Client: A glutamate on a strand of my target, a YCII-related domain-containing protein, sits in a cluster of hydrogen bonds from my nanobody's CDR2 loop.

The target is: MEYMILIYADEARYEAMEEGQMASLMAEFAGYTQALEAAGVLRGGGELAPVGSATSVRVRNGKPVVTDGPFAETKEQLGGYYLLACANLDEALVWAGRCPVASLGTIEVRPVTA

The starting nanobody is: DVQLVESGGGLVHPGGSLRLSCAASGRSITRYSMGWFRQAPGKDREFVAAISWLLALTYYADSVQGRFTISRDNDKNSVYLQMNSLKPEDTAVYYCAAVRYFREYDTAEDYDYWGRGTQVTVSS

Modelled complex:
Amino acid sequence: MEYMILIYADEARYEAMEEGQMASLMAEFAGYTQALEAAGVLRGGGELAPVGSATSVRVRNGKPVVTDGPFAETKEQLGGYYLLACANLDEALVWAGRCPVASLGTIEVRPVTA
Amino acid sequence: DVQLVESGGGLVHPGGSLRLSCAASGRSITRYSMGWFRQAPGKDREFVAAISWLLALTYYADSVQGRFTISRDNDKNSVYLQMNSLKPEDTAVYYCAAVRYFREYDTAEDYDYWGRGTQVTVSS
Repeated sequence: MEYMILIYADEARYEAMEEGQMASLMAEFAGYTQALEAAGVLRGGGELAPVGSATSVRVRNGKPVVTDGPFAETKEQLGGYYLLACANLDEALVWAGRCPVASLGTIEVRPVTA
Repeated sequence: DVQLVESGGGLVHPGGSLRLSCAASGRSITRYSMGWFRQAPGKDREFVAAISWLLALTYYADSVQGRFTISRDNDKNSVYLQMNSLKPEDTAVYYCAAVRYFREYDTAEDYDYWGRGTQVTVSS
């Protein structure tokens, strides 16, 4: 049973963090990733470039429309993810609550069905 | 700009271990993703390992998976490569590299800043 741990945060908050705060957050993430590995649940992950680097594509009336940026403006932007192999949703939610960003932004847990 | 200086290279017997350091200066590497590349004589520079700046996700070339470990210490503004179970084919100049965020973590041309390298020689 695999679950996506989708990490949302306001990117402006990262940009505004002073050096010491950012270094502490990065240390928390290193510890968190190590804990996921040690528990044998980590299957993958990705770290996304800033939302300003996104490109959106849609097709309307048979024509592609390509625009710079995300398709929607949001208060919190998707910045990364983990793929976890957990026994059930309750286990995945425990890990989500331990993610360093859980106290700064939002962690969305989505089951991977196929 | 980021200045990168590698150290810790040297001569080691097969099966031995070595720890490379990459000290950064001029700017903190806190917001940079980091990579290690190597180049043997007469060959192209090849990917070894990378670590993402925020989540600390790690990536390794197949040839070093399970033997090498990349890590970082932001307090020391440094990145490390622990190399275990060294083989003669690991002989190369090892380069540290940095970029704000990956496009392709295993592609040298996507990195903006480079060190000048440290020699690692594995031989009897």

What surrounds that glutamate?

Consultant: That is target E47, numbering each chain sequentially rather than by an antibody scheme. Binder residues 52 to 57 lie between its strand and a helix bearing target M22, M26 and F29. CDR1 meets the same helix near target E19, and CDR3 touches a neighboring loop. Every structure, gain, loss and tie I describe is a computed estimate, not a measurement. Each design is compared with the best so far, the baseline.

Client: Would the mutations R31->W, L54->F and A56->M tighten or loosen the grip on the target?

Consultant: Loosen it, by prediction. In the baseline, binder R31 hydrogen-bonds to the backbone of target Y14 and M17, L54 nestles among target Y14, L25 and F29, and A56 rests on target A30. The mutant cannot be placed reliably, so crowding by the bulkier side chains is only a guess.

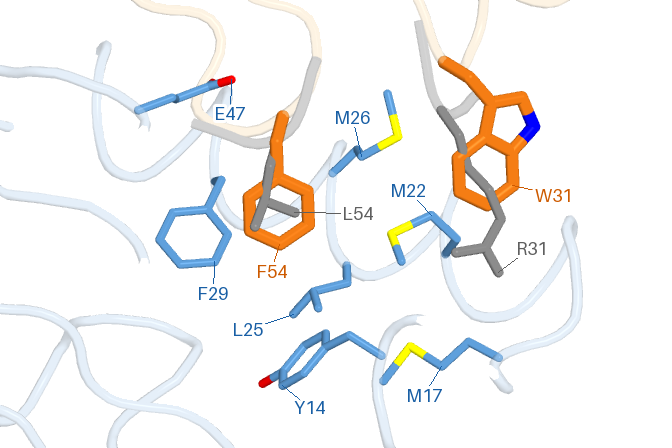
L54->F and R31->W near target Y14, M17, M22 and F29, with old side chains gray, new ones orange and target residues blue. Each close-up shows one of several predicted models, with close polar atoms joined by dashes; the text goes by what most predictions agree on, which may be fewer bonds.

Client: Is it true that R31->N, S52->F and L57->Y would leave binding unaffected?

Consultant: No, predicted binding drops sharply. Besides replacing R31, this design removes the S52 hydroxyl that bonds to target E47 and enlarges L57, which lies against target G45, G46 and Y82. No trustworthy pose emerges, and the blame cannot be divided.

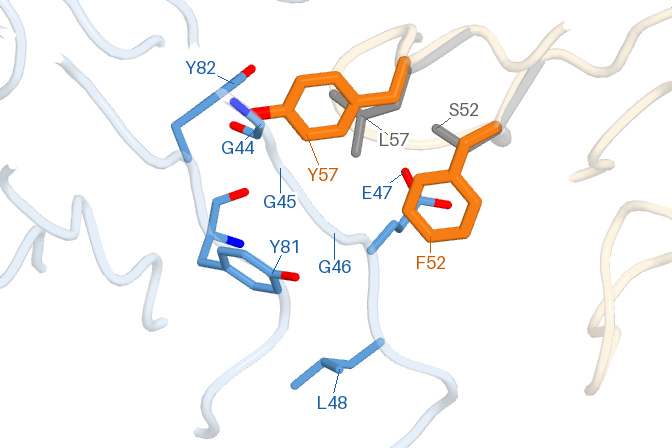
L57->Y and S52->F, laid onto the earlier design's pose, beside target G45, G46, E47 and Y82.

Client: What's the binding outcome of S28->T?

Consultant: A predicted improvement, making this the baseline. The CDR1 residue keeps its hydrogen bond to target E19 while adding a methyl group. Elsewhere, binder T30 reaches target A23, and W53 gains contact with target M26 as framework N74 loses it. The branched side chain may settle the loop differently against the helix.

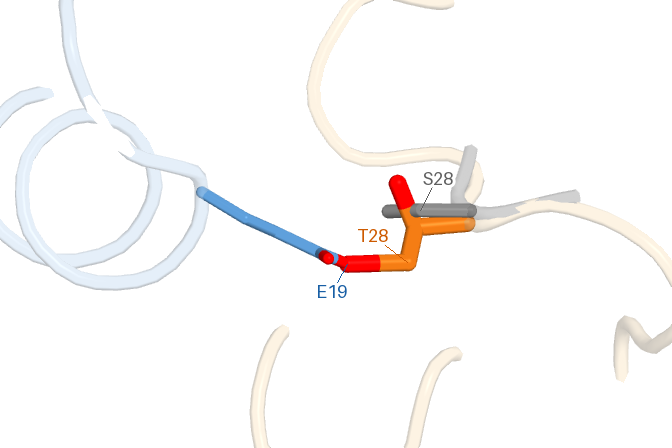
S28->T beside target E19.

Client: Would W53->F with D110->G tighten or loosen the grip?

Consultant: Tighten it, the predictions say, so both carry forward. Binder W53 touches target M22, M26 and E47 and hydrogen-bonds to E47. The smaller phenylalanine still touches M26 and E47 but loses those bonds. Position 110, in CDR3, has no lasting target contact either way. The contacts don't explain the gain, and neither mutation can claim it alone.

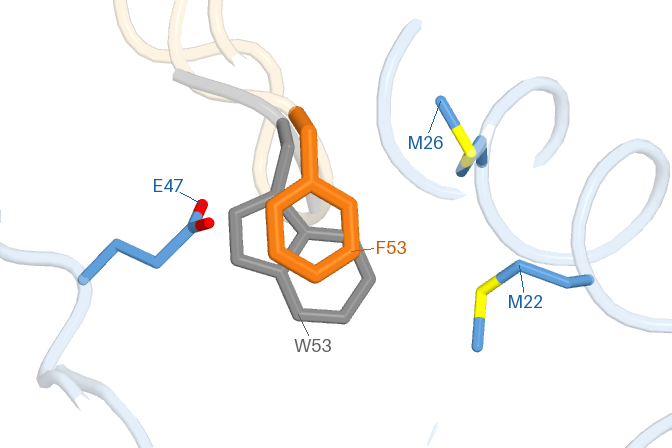
W53->F with target M22, M26 and E47.

Client: Is it true that T28->I would leave binding unaffected?

Consultant: Yes, essentially unaffected in the model, and the baseline keeps T28. Isoleucine has no hydroxyl, so the bond to target E19 goes. Binder F53 also leaves target E47, while R100 gains a salt bridge to target E15. Either the E19 bond is worth little or the new pairing offsets it.

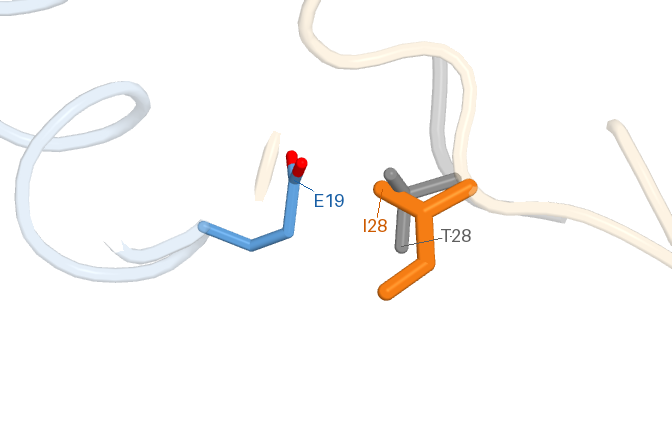
T28->I beside target E19.

Client: What's the binding outcome of A56->R?

Consultant: A large predicted reduction. Alanine simply sits against target A30. Arginine adds contact with target F29 and a hydrogen bond to the backbone of target M26, while binder T30 loses M26 and N74 picks it up. A long, charged side chain probably fits poorly so close to a nonpolar stretch of helix, whatever contacts it adds.

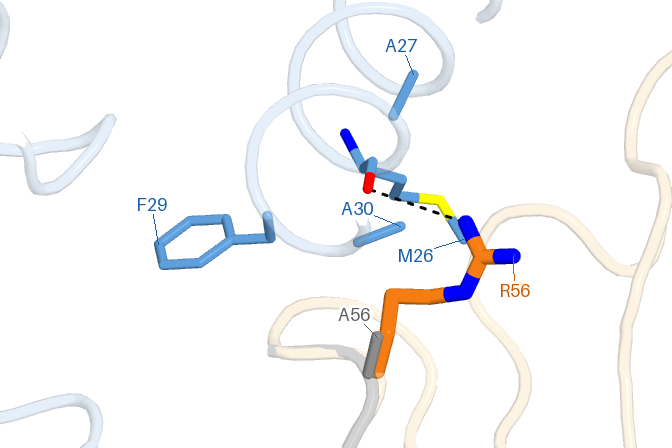
A56->R against target M26, F29 and A30.

Client: Would L54->Y with L55->Y tighten or loosen the grip?

Consultant: Loosen it greatly, as modelled. Binder position 54 trades target L25 and F29 for M22 and E47. Position 55 keeps target I7, F29 and Y82 and extends to hydrogen-bond with the backbone of target G79 and G80. The loop's own backbone bonds survive, so I suspect the larger, more polar rings suit these hollows less well than leucine, though either could be responsible.

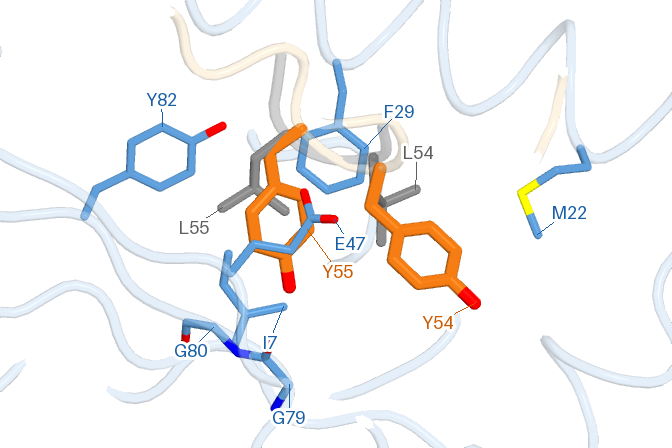
L54->Y and L55->Y among target I7, M22, F29, E47, G79, G80 and Y82.

Client: Is it true that T30->S with F53->W would leave binding unaffected?

Consultant: No, binding is expected to drop. Serine at binder position 30 bonds to target E19 but gives up target M22. The restored tryptophan recovers its bonds to target E47 and swaps M26 for M22. Extra hydrogen bonds need not pay, since polar groups must shed water to form them, and nonpolar coverage of the methionines may matter more here.

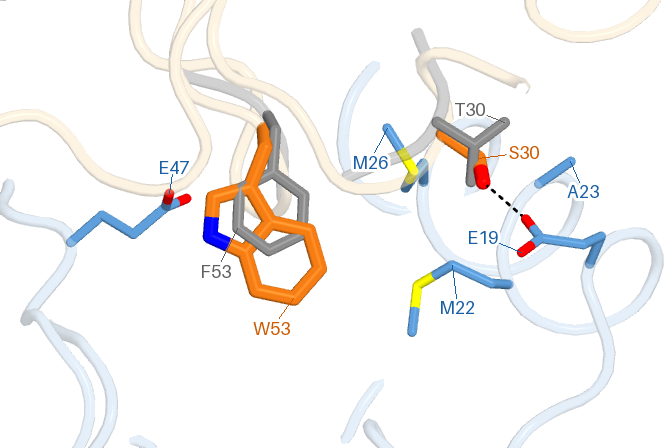
T30->S and F53->W near target E19, M22, M26 and E47.

Client: What's the binding outcome of L57->T with Y59->R?

Consultant: A steep reduction in computed binding. Threonine still covers target G45 and G46 but no longer reaches Y82. Arginine bonds to the backbone of target G45, which binder Y59 only grazes, and CDR3 gains polar contacts with target E15 while losing A49. Uncovering Y82 is a plausible cost, but the arginine could also contribute.

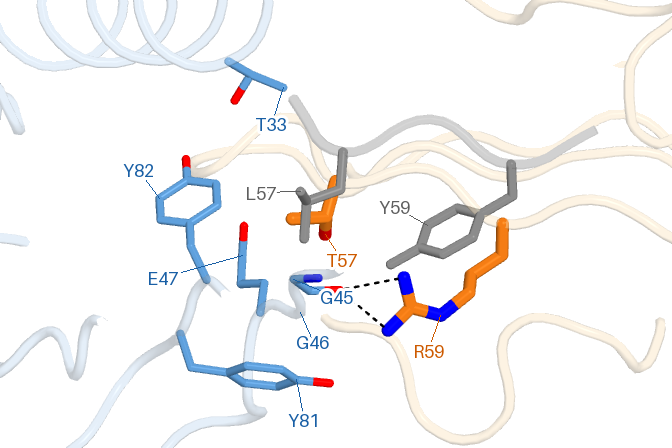
L57->T and Y59->R beside target G45, G46 and Y82.

Client: Would L57->Y alone tighten or loosen the grip?

Consultant: Loosen it, by prediction. The tyrosine lies over target G44 and G45 and bonds to the G45 backbone, abandoning leucine's contacts with G46 and Y82. This single mutation strengthens the inference that leucine's fit against the strand and Y82 is worth more than an added hydrogen bond.

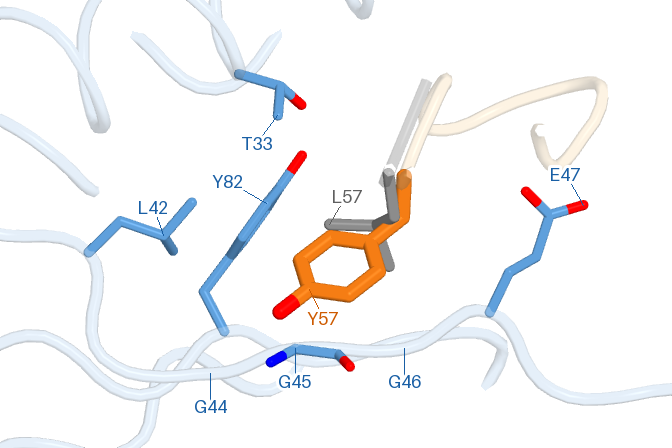
L57->Y with target G44, G45, G46 and Y82.

Client: Is it true that R31->E would leave binding unaffected?

Consultant: No, modelled binding falls a long way. In this baseline, the CDR1 arginine bonds to the backbone of target Y14 and M17, forms a salt bridge with E19 and leans on M22. Glutamate keeps none of that, and binder T30 loses M22 too. A carboxylate cannot donate hydrogen bonds to backbone carbonyls, and target E15 and E19 probably repel it.

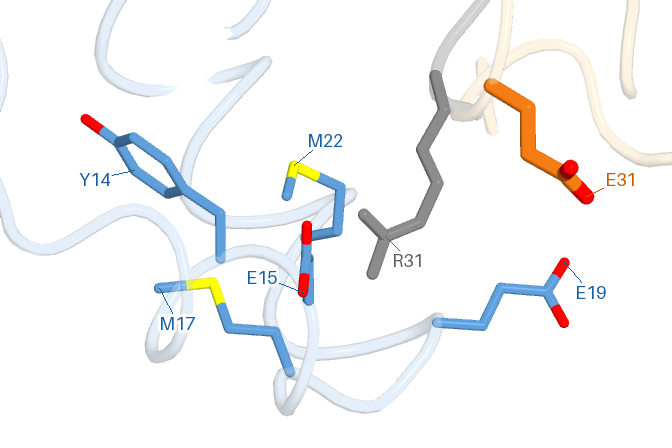
R31->E near target Y14, E15, M17, E19 and M22.

Client: What's the binding outcome of I29->W, T30->I and A108->P together?

Consultant: An improvement in predicted binding, and all three join the baseline. Where binder T30 touches target M22 and M26, isoleucine spreads across E19, M22, A23 and M26. Binder F53 exchanges target E47 for M22, and T28 loses its E19 bond. Neither W29 nor P108 contacts the target steadily. Broader nonpolar cover of the helix is the visible explanation, but those two could act through loop shape.

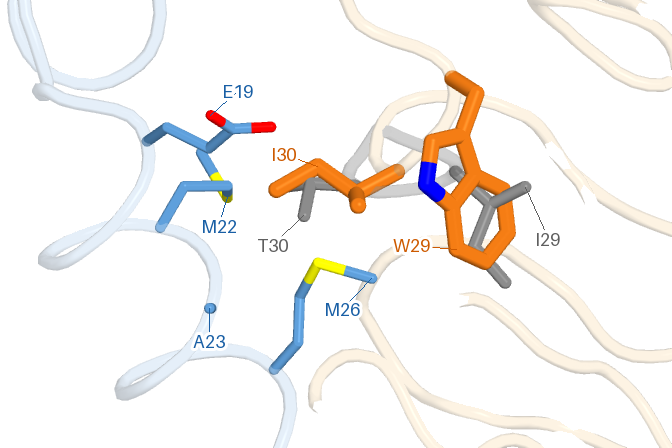
T30->I and I29->W beside target E19, M22, A23 and M26.

Client: Would S52->Y with L57->I tighten or loosen the grip?

Consultant: The prediction is a looser grip. Tyrosine lies against target G46 and E47 without serine's hydrogen bond to E47. Isoleucine keeps target G45 and Y82 but loses G46, and binder F53 slips off target M22. New contacts from binder L54 and Y59 apparently fall short of compensating. The small hydroxyl at 52 may be missed, although this pair cannot establish that.

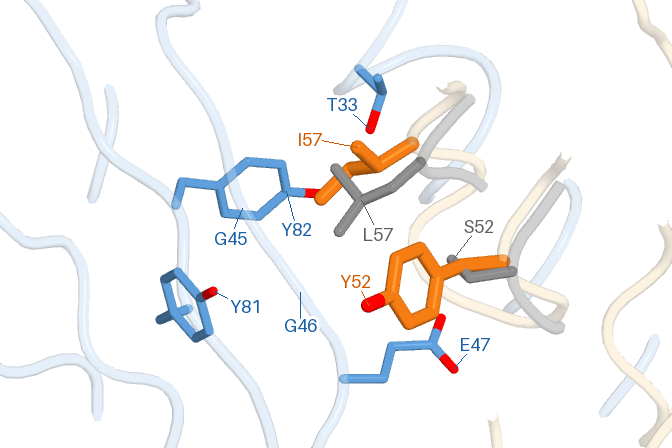
S52->Y and L57->I with target G45, G46, E47 and Y82.

Client: Is it true that A56->V would leave binding unaffected?

Consultant: No, computed binding drops. Valine keeps target A30 and adds F29, with nothing lost, so the contacts alone don't account for it. Since arginine also fares badly here, I infer that there is little room beyond alanine's methyl group.

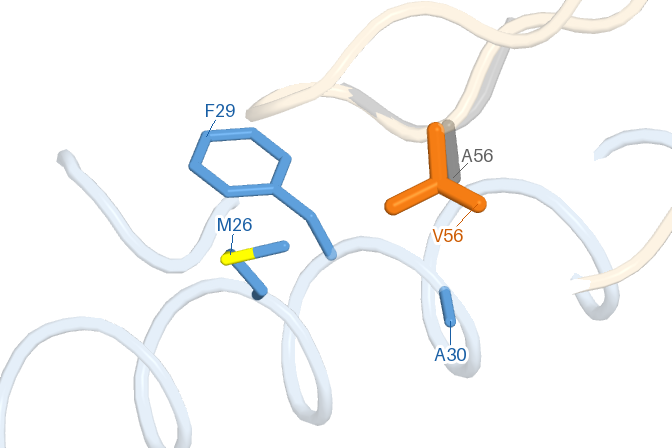
A56->V against target M26, F29 and A30.

Client: What's the binding outcome of L54->E?

Consultant: A large reduction is predicted. The backbone bond to target E47 and the contact with Y14 remain, but target L25 and F29 lose their nonpolar partner, and the new carboxylate sits close to that of E47. Burying a charge beside a like charge is probably costly, even with binder R31 gaining a salt bridge to target E15.

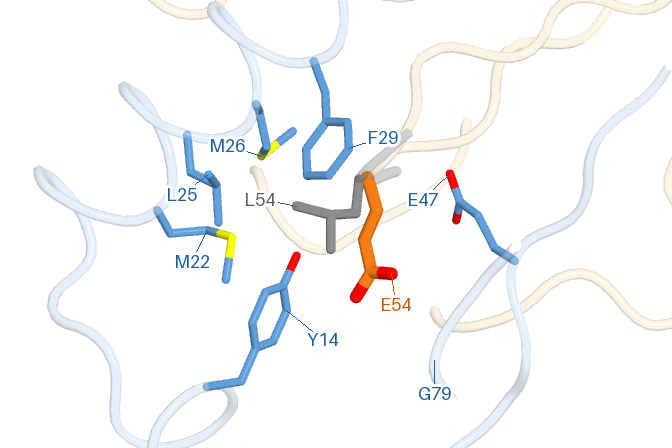
L54->E among target Y14, L25, F29 and E47.

Client: Would F53->H tighten or loosen the grip?

Consultant: Neither, likely: predicted binding is about level, and the baseline keeps F53. Histidine preserves the contacts with target M22 and M26 and adds a hydrogen bond to target Y14, while binder R31 engages target E15. A modest ring over the methionines seems sufficient, with no clear reward for the polar additions.

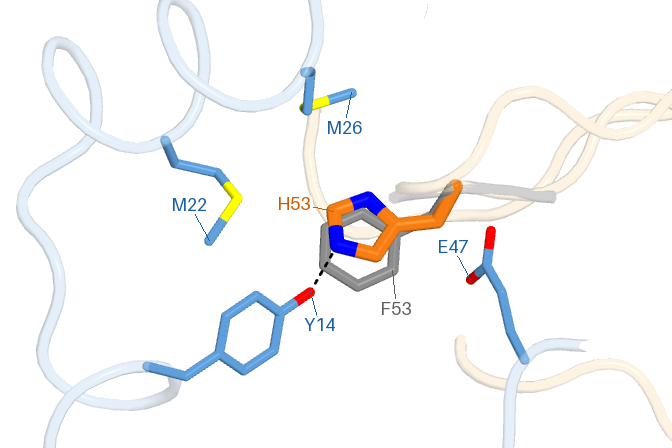
F53->H with target Y14, M22 and M26.

Client: Is it true that R31->S, L54->P and L55->F would leave binding unaffected?

Consultant: No, expected binding drops heavily. Serine merely brushes target M22, losing arginine's bonds to the target backbone. Proline has no backbone NH to offer target E47, and it also loses target Y14 and L25. Phenylalanine keeps the contacts of binder L55 and adds target G46 and G80, but binder L57 comes away from G46 and Y82. Any of these could contribute.

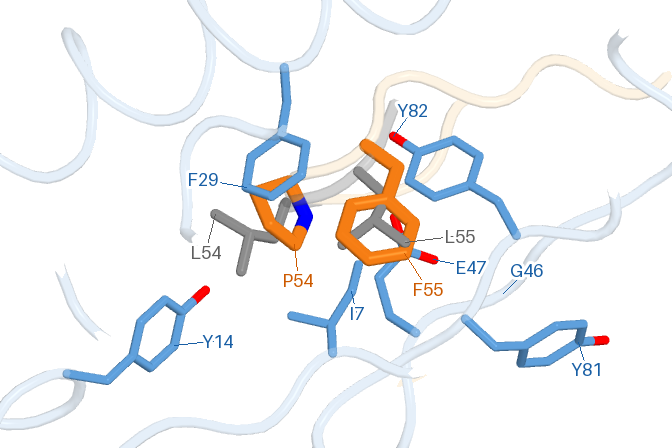
L54->P and L55->F near target I7, Y14, F29, E47 and Y82.

Client: Which design comes out best overall?

Consultant: The one carrying S28->T, I29->W, T30->I, W53->F, A108->P and D110->G. It is predicted to bind far better than the start, with a confidently modelled interface.

Its sequence is: DVQLVESGGGLVHPGGSLRLSCAASGRTWIRYSMGWFRQAPGKDREFVAAISFLLALTYYADSVQGRFTISRDNDKNSVYLQMNSLKPEDTAVYYCAAVRYFREYDTPEGYDYWGRGTQVTVSS

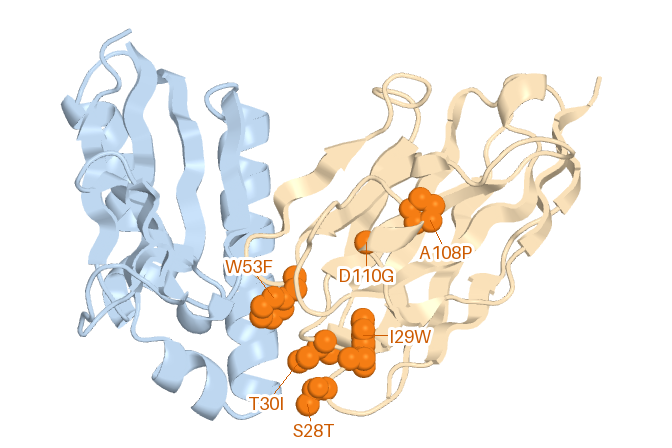
The whole final complex, with the target pale blue, the binder pale orange and side chains that differ from the start as orange spheres.

Client: So what does this target want from a binder?

Consultant: The predictions favor a CDR2 that holds target E47 through the S52 hydroxyl and the backbone at 54 and 55. Around it they favor leucines: 54 against target Y14, L25 and F29, 55 against I7, F29 and Y82, and 57 across G45, G46 and Y82. The case for S52 and L55 is less direct, because they change only alongside other residues. Position 56 does best as alanine, and 53 accepts phenylalanine or histidine over the target's methionines.

In CDR1, they favor arginine at 31, donating hydrogen bonds to the target backbone, and probably a branched nonpolar residue at 30, spanning target M22 and M26. Binder Y101 borders the site at target A49 and P50, though its worth is untested. They disfavor acidic residues at 31 or 54, anything larger at 56, and aromatic replacements for the three leucines, even when these add hydrogen bonds.